Tuning a minibinder against a mycobacterial nuclear transport factor 2 family protein

The starting design was a helical minibinder of 74 residues: MLSDLSDEELERRVDAAIRELGFDRSLSGEDRKQIAAITQRLLQFYPAIRDEDFLGLVELNVGVYRKQLARAQQ

Its target was a nuclear transport factor 2 family protein from Mycobacterium: MAASESMSDDEARAVAANTARVWMRERNDRHLANLEALSCSETHDGALAREIGFVRNGEPFQKFEPSAVARFTRDGPVWTLDVFHAGGGGEMFTFRIRNGEILVCQADSAPIP

Modelled complex:
């Protein structure tokens, strides 16, 4: 997806939220090529690599549907979006802006107090 | 801002959201008050949540509350 560090806060938030929604949809639908194209390729240990691996290997996983944006922050090319899931839980997505594109580079559990 | 709502207004908004989500027949008045309290706490922790995300926030909190009830029965 197209993105620029110079976007307004509202535009950047909307782009990040849409990217998270599309990434989760492609994961839920097992569209490996699209999922990989939306994701950073170089340094994915942990949860992101595991989620892509479930799709690649045909392993079962729970589908998640984003229900609310809880927080959006950015620091230059690094953007973070906290998203809640319907029914409980949430993810903190970390994105990087590279060559005018936004890529998902991390997905960790969002804090829920 | 959602975080500025009075307790009464938040309860009304949570009740409306629960009805829109279709949970109104499965949740008691006390259940709804507990869900409103959870929602208030999340809004204090995440004060930037926008009106457009309120329905999804309540949906999350219904799920959280139901899991808490299920765990208490063990």
């Amino acid at each position: 997806m197209a993105a620029s560090e110079s976007m307004s806060d509202d535009e950047a938030r909307a782009v990040a939220a849409n990217t998270a929604r599309v990434w989760m949809r492609e994961r839920n639908d097992r569209h490996l090529a699209n999922l990989e194209a939306l994701s950073c390729s170089e340094t994915h240990d942990g949860a992101l690599a595991r989620e892509i691996g479930f799709v690649r290997n045909g392993e079962p996983f729970q589908k998640f549907e984003p229900s609310a944006v809880a927080r959006f922050t950015r620091d230059g090319p690094v953007w973070t979006l906290d998203v809640f899931h319907a029914g409980g839980g949430g993810e903190m997505f970390t994105f990087r802006i590279r060559n005018g594109e936004i890529l998902v580079c991390q997905a960790d559990s969002a804090p829920i107090p | 801002m959602l975080s500025d709502l009075s307790d009464e207004e938040l309860e009304r908004r949570v009740d409306a959201a629960i009805r829109e989500l279709g949970f109104d027949r499965s949740l008691s008045g006390e259940d709804r008050k507990q869900i409103a309290a959870i929602t208030q706490r999340l809004l204090q922790f995440y004060p930037a949540i926008r009106d457009e995300d309120f329905l999804g926030l309540v949906e999350l909190n219904v799920g959280v509350y139901r899991k808490q009830l299920a765990r208490a029965q063990q």

All structures and binding outcomes here came from computation rather than experiment.

The binder sat across the target's strands using helix 2, helix 3 and the loop between them. Its Leu42, Tyr46, Leu57 and Leu60 gathered around target Phe84, while its Arg41 and Phe45 met the target's proline-rich tail. Binder Arg50 formed a salt bridge with target Asp10, and binder Glu52 and Asp53 both paired with target Arg13.

1. With arginine in place of Glu52 and proline in place of Leu60, both in helix 3, the modelled interface deteriorated sharply. The binder could no longer be placed reliably. A positive charge probably clashed with target Arg13, while proline may have distorted the helix where leucine had covered target Phe84 and Gly88.

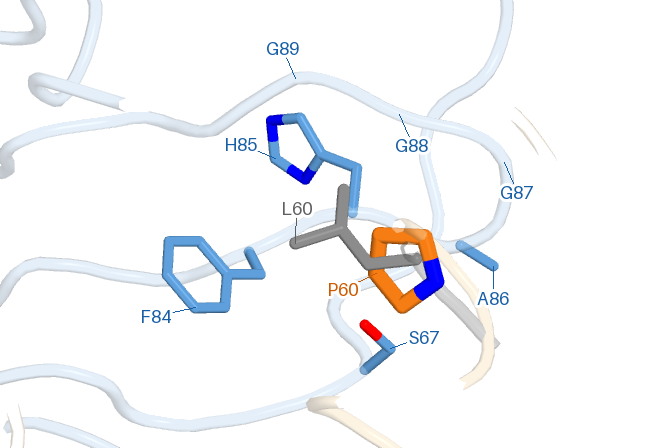
Proline (orange) in place of Leu60 (gray), overlaid on the earlier pose, with target residues including Phe84 and Gly88 in blue. These views use one predicted model apiece and draw its polar contacts as dashes; the description keeps to bonds found in a majority of the models.

2. Isoleucine in place of Arg41 and leucine in place of Phe45, both in helix 2, made the modelled interface much worse, leaving no dependable pose. Isoleucine cannot supply arginine's hydrogen bond to the target Pro113 backbone, and leucine may have covered target Pro111 and Pro113 less well than a flat ring.

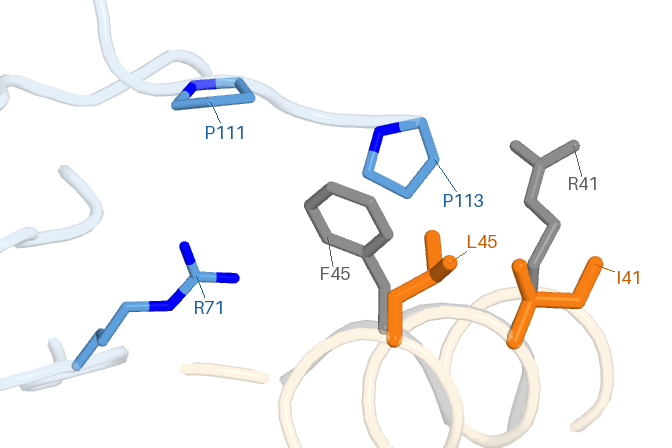
Isoleucine and leucine in place of Arg41 and Phe45, overlaid near target Pro111 and Pro113.

3. The loop received methionine in place of Tyr46 and phenylalanine in place of Arg50, and the modelled interface deteriorated severely. Tyrosine had touched target Ala70, Arg71 and Phe84 and hydrogen-bonded to the Pro111 backbone. Removing it together with the bridge to target Asp10 plausibly explains why no convincing complex emerged.

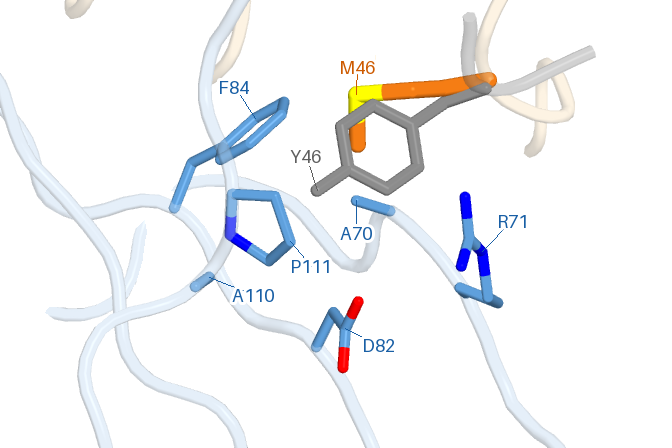
Methionine in place of Tyr46, overlaid near target Ala70, Arg71, Phe84 and Pro111.

4. Combining glutamate in place of Arg41, proline in place of Asp53 and valine in place of Leu60 caused a large deterioration in the modelled interface, with the pose unresolved. Asp53 had held both target Arg13 and the Val69 backbone, making proline a likely culprit. However, the other mutations also altered side chains that had engaged target Pro113 and Phe84.

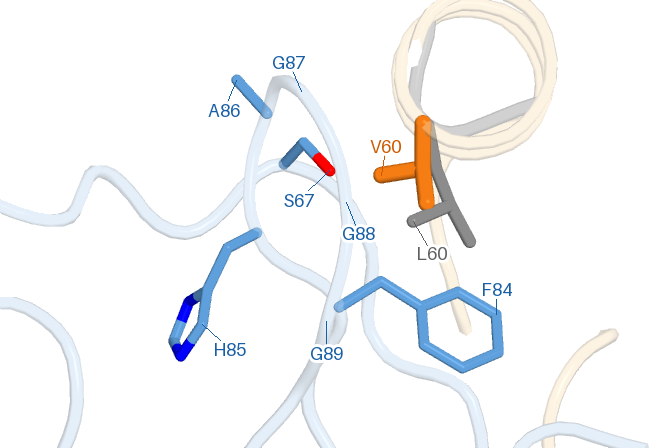
Valine in place of Leu60, overlaid near target Phe84 and Gly88.

5. With isoleucine in place of Leu42 in helix 2 and arginine in place of Glu59 in helix 3, the modelled interface improved, and this variant became the current lead. Isoleucine kept leucine's contacts with target Phe84 and Pro113, while arginine only grazed target Ala86, where glutamate had rested. Binder Tyr46 gained packing against target Pro111, suggesting a subtle resettling that either mutation could have caused.

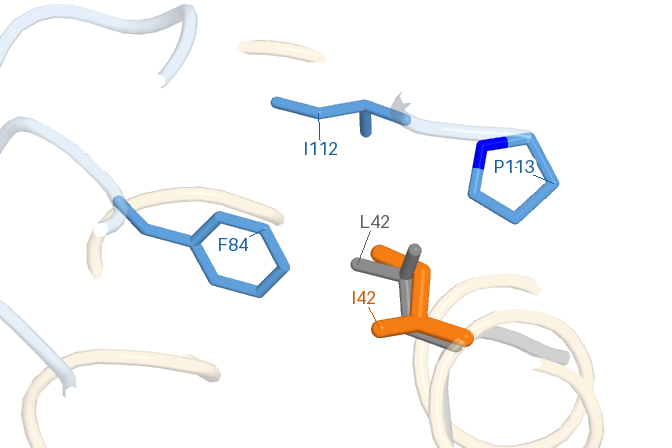
Isoleucine in place of Leu42, beside target Phe84, Ile112 and Pro113.

6. Leucine in place of both Tyr46 and Lys67 made the modelled interface deteriorate badly, and no reliable placement remained. Binder Lys67 had only brushed target Gly87 in the current lead. The likelier cause was losing tyrosine, with its broad contact around target Phe84 and its hydrogen bond to the Pro111 backbone.

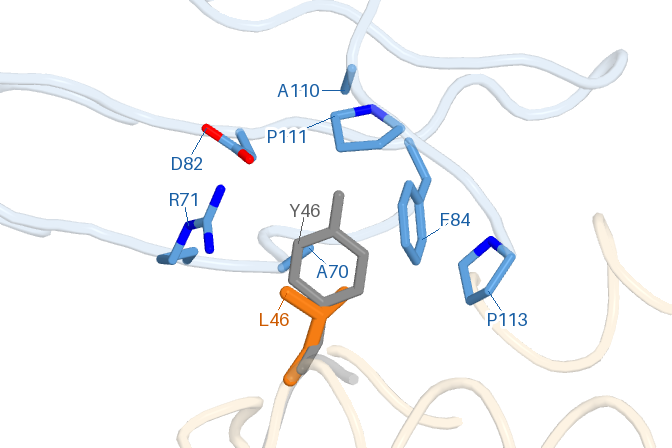
Leucine in place of Tyr46, overlaid near target Asp82, Phe84 and Pro111.

7. This variant carried glycine in place of Arg41, valine in place of Ile49 and methionine in place of Leu60. The modelled interface deteriorated greatly, leaving the pose uncertain. Arg41 had made little contact in the current lead, but glycine may have loosened helix 2. The other mutations could have disturbed the fit against target Ala70 and Phe84.

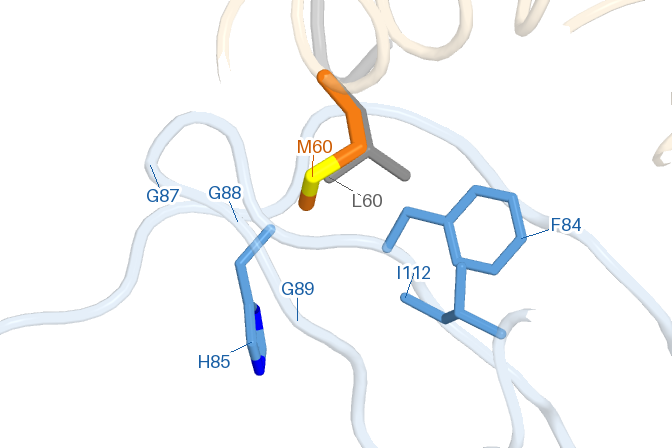
Methionine in place of Leu60, overlaid near target Phe84, Gly88 and Ile112.

8. Tyrosine in place of Phe45 and threonine in place of Asn61 improved the modelled interface greatly, and both joined the current lead. Tyrosine still lay against target Pro111 and Pro113, while position 61 in helix 3 had no lasting target contact either way. Elsewhere, binder Ile49 reached target Phe84, Arg59 hydrogen-bonded to the target Ala86 backbone, and Leu60 met target Gly89. The benefit therefore seemed indirect, and neither mutation could be credited alone.

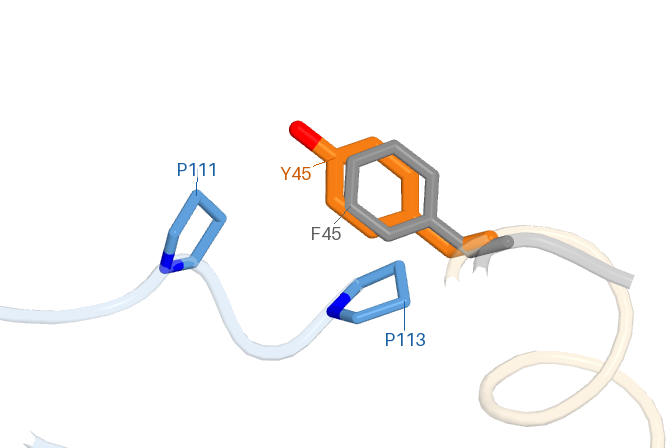
Tyrosine in place of Phe45, beside target Pro111 and Pro113.

9. Helix 3 took histidine in place of Asp53 and tyrosine in place of Lys67, and the modelled interface deteriorated steeply. No trustworthy pose was found. Histidine lacks the negative charge that had paired with target Arg13, and tyrosine may have fitted poorly where lysine had hydrogen-bonded to the target Gly87 backbone.

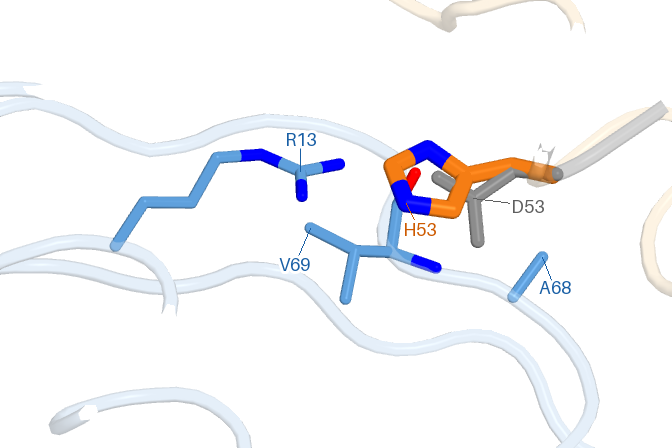
Histidine in place of Asp53, overlaid near target Arg13, Ala68 and Val69.

10. With methionine in place of Tyr45, glutamate in place of Arg50 and serine in place of Lys67, the modelled interface deteriorated markedly. Glutamate turned a like-charge encounter with target Arg13 into a salt bridge, but gave up target Asp10. Methionine kept only target Pro113, serine lost target Gly87 and Gly88, and binder Arg41 and Tyr46 also shed packing. The new bridge apparently could not offset those losses.

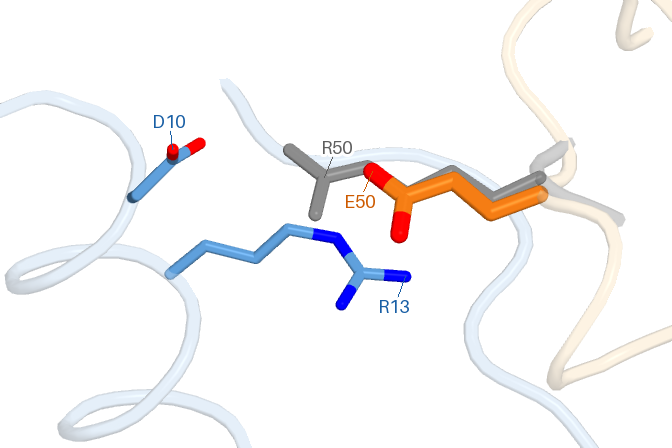
Glutamate in place of Arg50, beside target Asp10 and Arg13.

11. Leucine in place of Ile49 and tryptophan in place of Arg59 brought a large deterioration in the modelled interface, with no clear binding orientation. Isoleucine had fitted against target Ala70 and Phe84, and arginine had bonded to the target Ala86 backbone. Either the altered branching or the bulky indole could have been responsible.

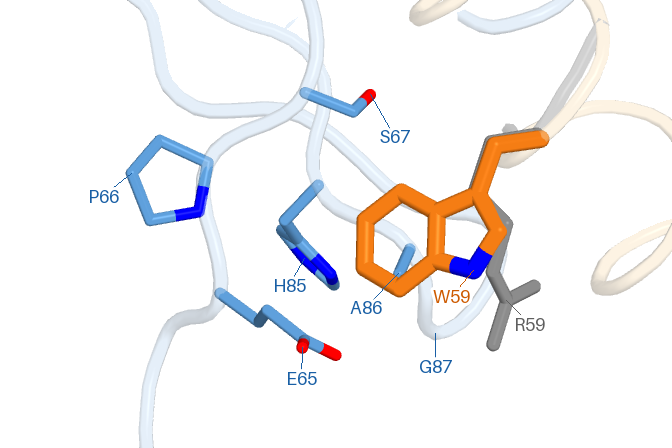
Tryptophan in place of Arg59, overlaid near target Ser67 and Ala86.

12. Given leucine in place of Ile42, serine in place of Arg50 and glutamine in place of Arg59, the modelled interface deteriorated heavily and the pose became unreliable. Leucine had been tolerated in the starting design, and glutamine can still donate hydrogen bonds. Suspicion therefore fell mostly on losing Arg50's bridge to target Asp10.

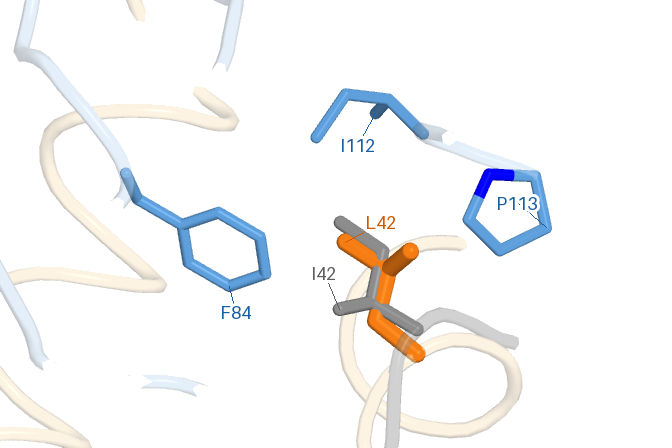
Leucine in place of Ile42, overlaid near target Phe84, Ile112 and Pro113.

13. Glycine in place of Ala48 and isoleucine in place of Glu52 left the modelled interface far worse. Neither new residue stayed in contact with the target. Alanine had only skimmed target Ala70, so losing glutamate's bridge to target Arg13 probably mattered more, although glycine may also have slackened the loop.

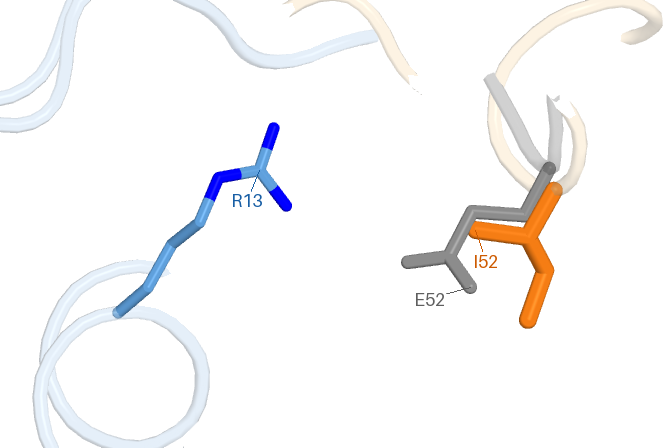
Isoleucine in place of Glu52, shown with target Arg13.

14. With methionine in place of Ile49 and lysine in place of Arg50, the modelled interface deteriorated. Methionine still touched target Ala70 and Phe84, and lysine kept the bridge to target Asp10, so the local contacts did not explain the result. Farther away, binder Ile42 gained target Ile112, while binder Val64 and Lys67 lost their packing against target Gly88.

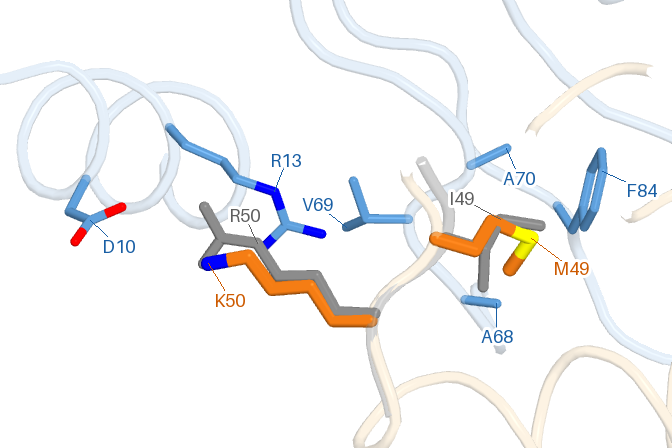
Methionine and lysine in place of Ile49 and Arg50, with target Asp10, Arg13, Ala70 and Phe84.

15. Glutamate in place of Gly56 and arginine in place of Val64, both in helix 3, made the modelled interface deteriorate sharply. Arginine retained valine's contact with target Gly88. Glutamate touched target Ala68, but glycine's backbone hydrogen bond to target Ser67 disappeared. Despite some new packing elsewhere, binder Tyr46 lost target Pro111 and Glu52 lost target Arg13, suggesting that added bulk had shifted the binder.

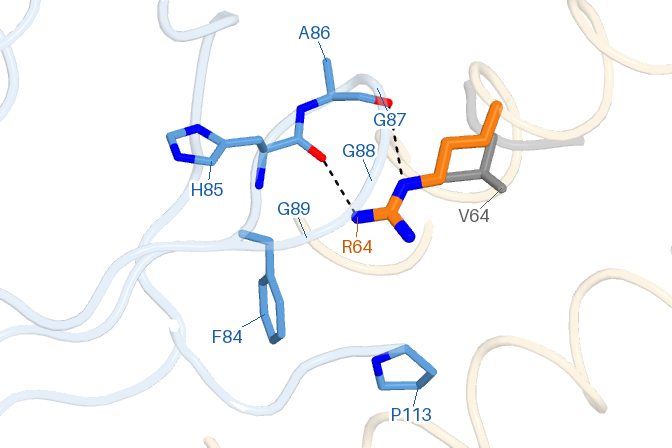
Arginine in place of Val64, with the old binder overlaid on the new pose near target Gly87 and Gly88.

16. With proline in place of Met1, glutamine in place of Arg59 and histidine in place of Leu60, the modelled interface improved, and all three entered the current lead. Histidine kept leucine's contacts with target Phe84, Gly88 and Gly89, reached Ile112, and hydrogen-bonded to the target backbone at His85 and Gly89. Glutamine stayed against target Ala86 without arginine's hydrogen bond, and position 1 remained uninvolved. Binder Ile49, Val64 and Lys67 lost some packing. Histidine's polar ring was the most plausible source of the gain, though it was not tested alone.

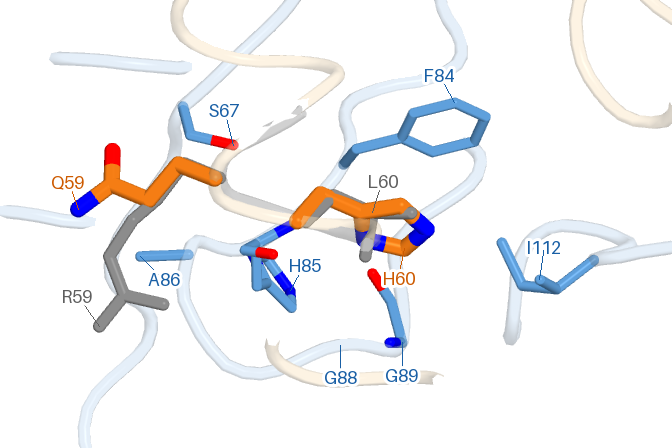
Glutamine and histidine in place of Arg59 and Leu60, beside target Phe84, His85, Ala86 and Gly89.

17. Histidine in place of Arg41 and glutamate in place of Gly56 produced a large deterioration in the modelled interface. Histidine touched target Pro113 but lacked arginine's hydrogen bond. Glutamate pressed against target Ser67 and Ala68, again without glycine's backbone bond. Binder Ile49 regained target Phe84, but Asp53 lost its hold on target Val69, consistent with crowding at position 56.

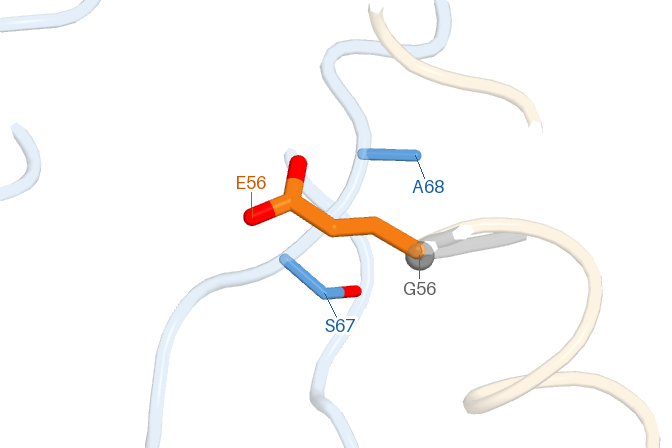
Glutamate in place of Gly56, beside target Ser67 and Ala68.

The best design overall was variant 16, with a confidently modelled interface greatly improved over the start. It carried Pro1, Ile42, Tyr45, Gln59, His60 and Thr61: PLSDLSDEELERRVDAAIRELGFDRSLSGEDRKQIAAITQRILQYYPAIRDEDFLGLVQHTVGVYRKQLARAQQ

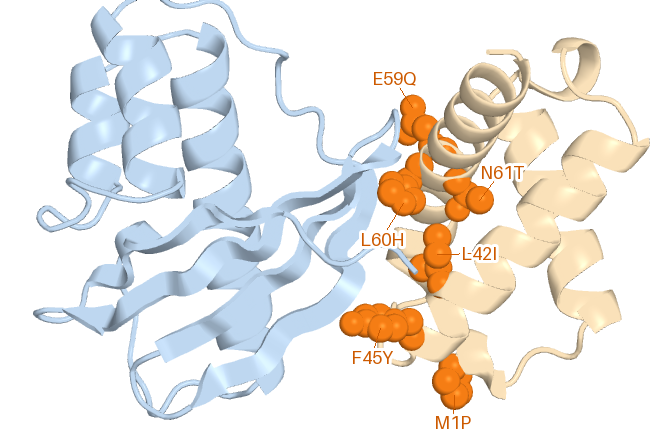
The final complex, with the target pale blue, the binder pale orange and side chains that differ from the start as orange spheres.

The predictions favor a binder that surrounds target Phe84 with Ile42, Tyr46, Leu57 and His60, lays an aromatic ring at position 45 against the target's tail prolines, and keeps Ile49 against target Ala70. Rings that both pack and hydrogen-bond appear especially suitable: Tyr46 ultimately bonded to target Asp82 and the Pro111 backbone, and His60 to the backbone just beyond target Phe84. Around that core, they favor acidic side chains at binder positions 52 and 53 for target Arg13, arginine at 50 for target Asp10, and long hydrogen-bond donors at 41 and 67.

Because mutations always came in groups, these individual preferences remain inferences. With that caveat, the predictions argue against proline within helix 3, removing the rings at 45 and 46, disrupting the salt bridges, or putting a large side chain in place of Gly56, where the binder's backbone lies close to the target's strand.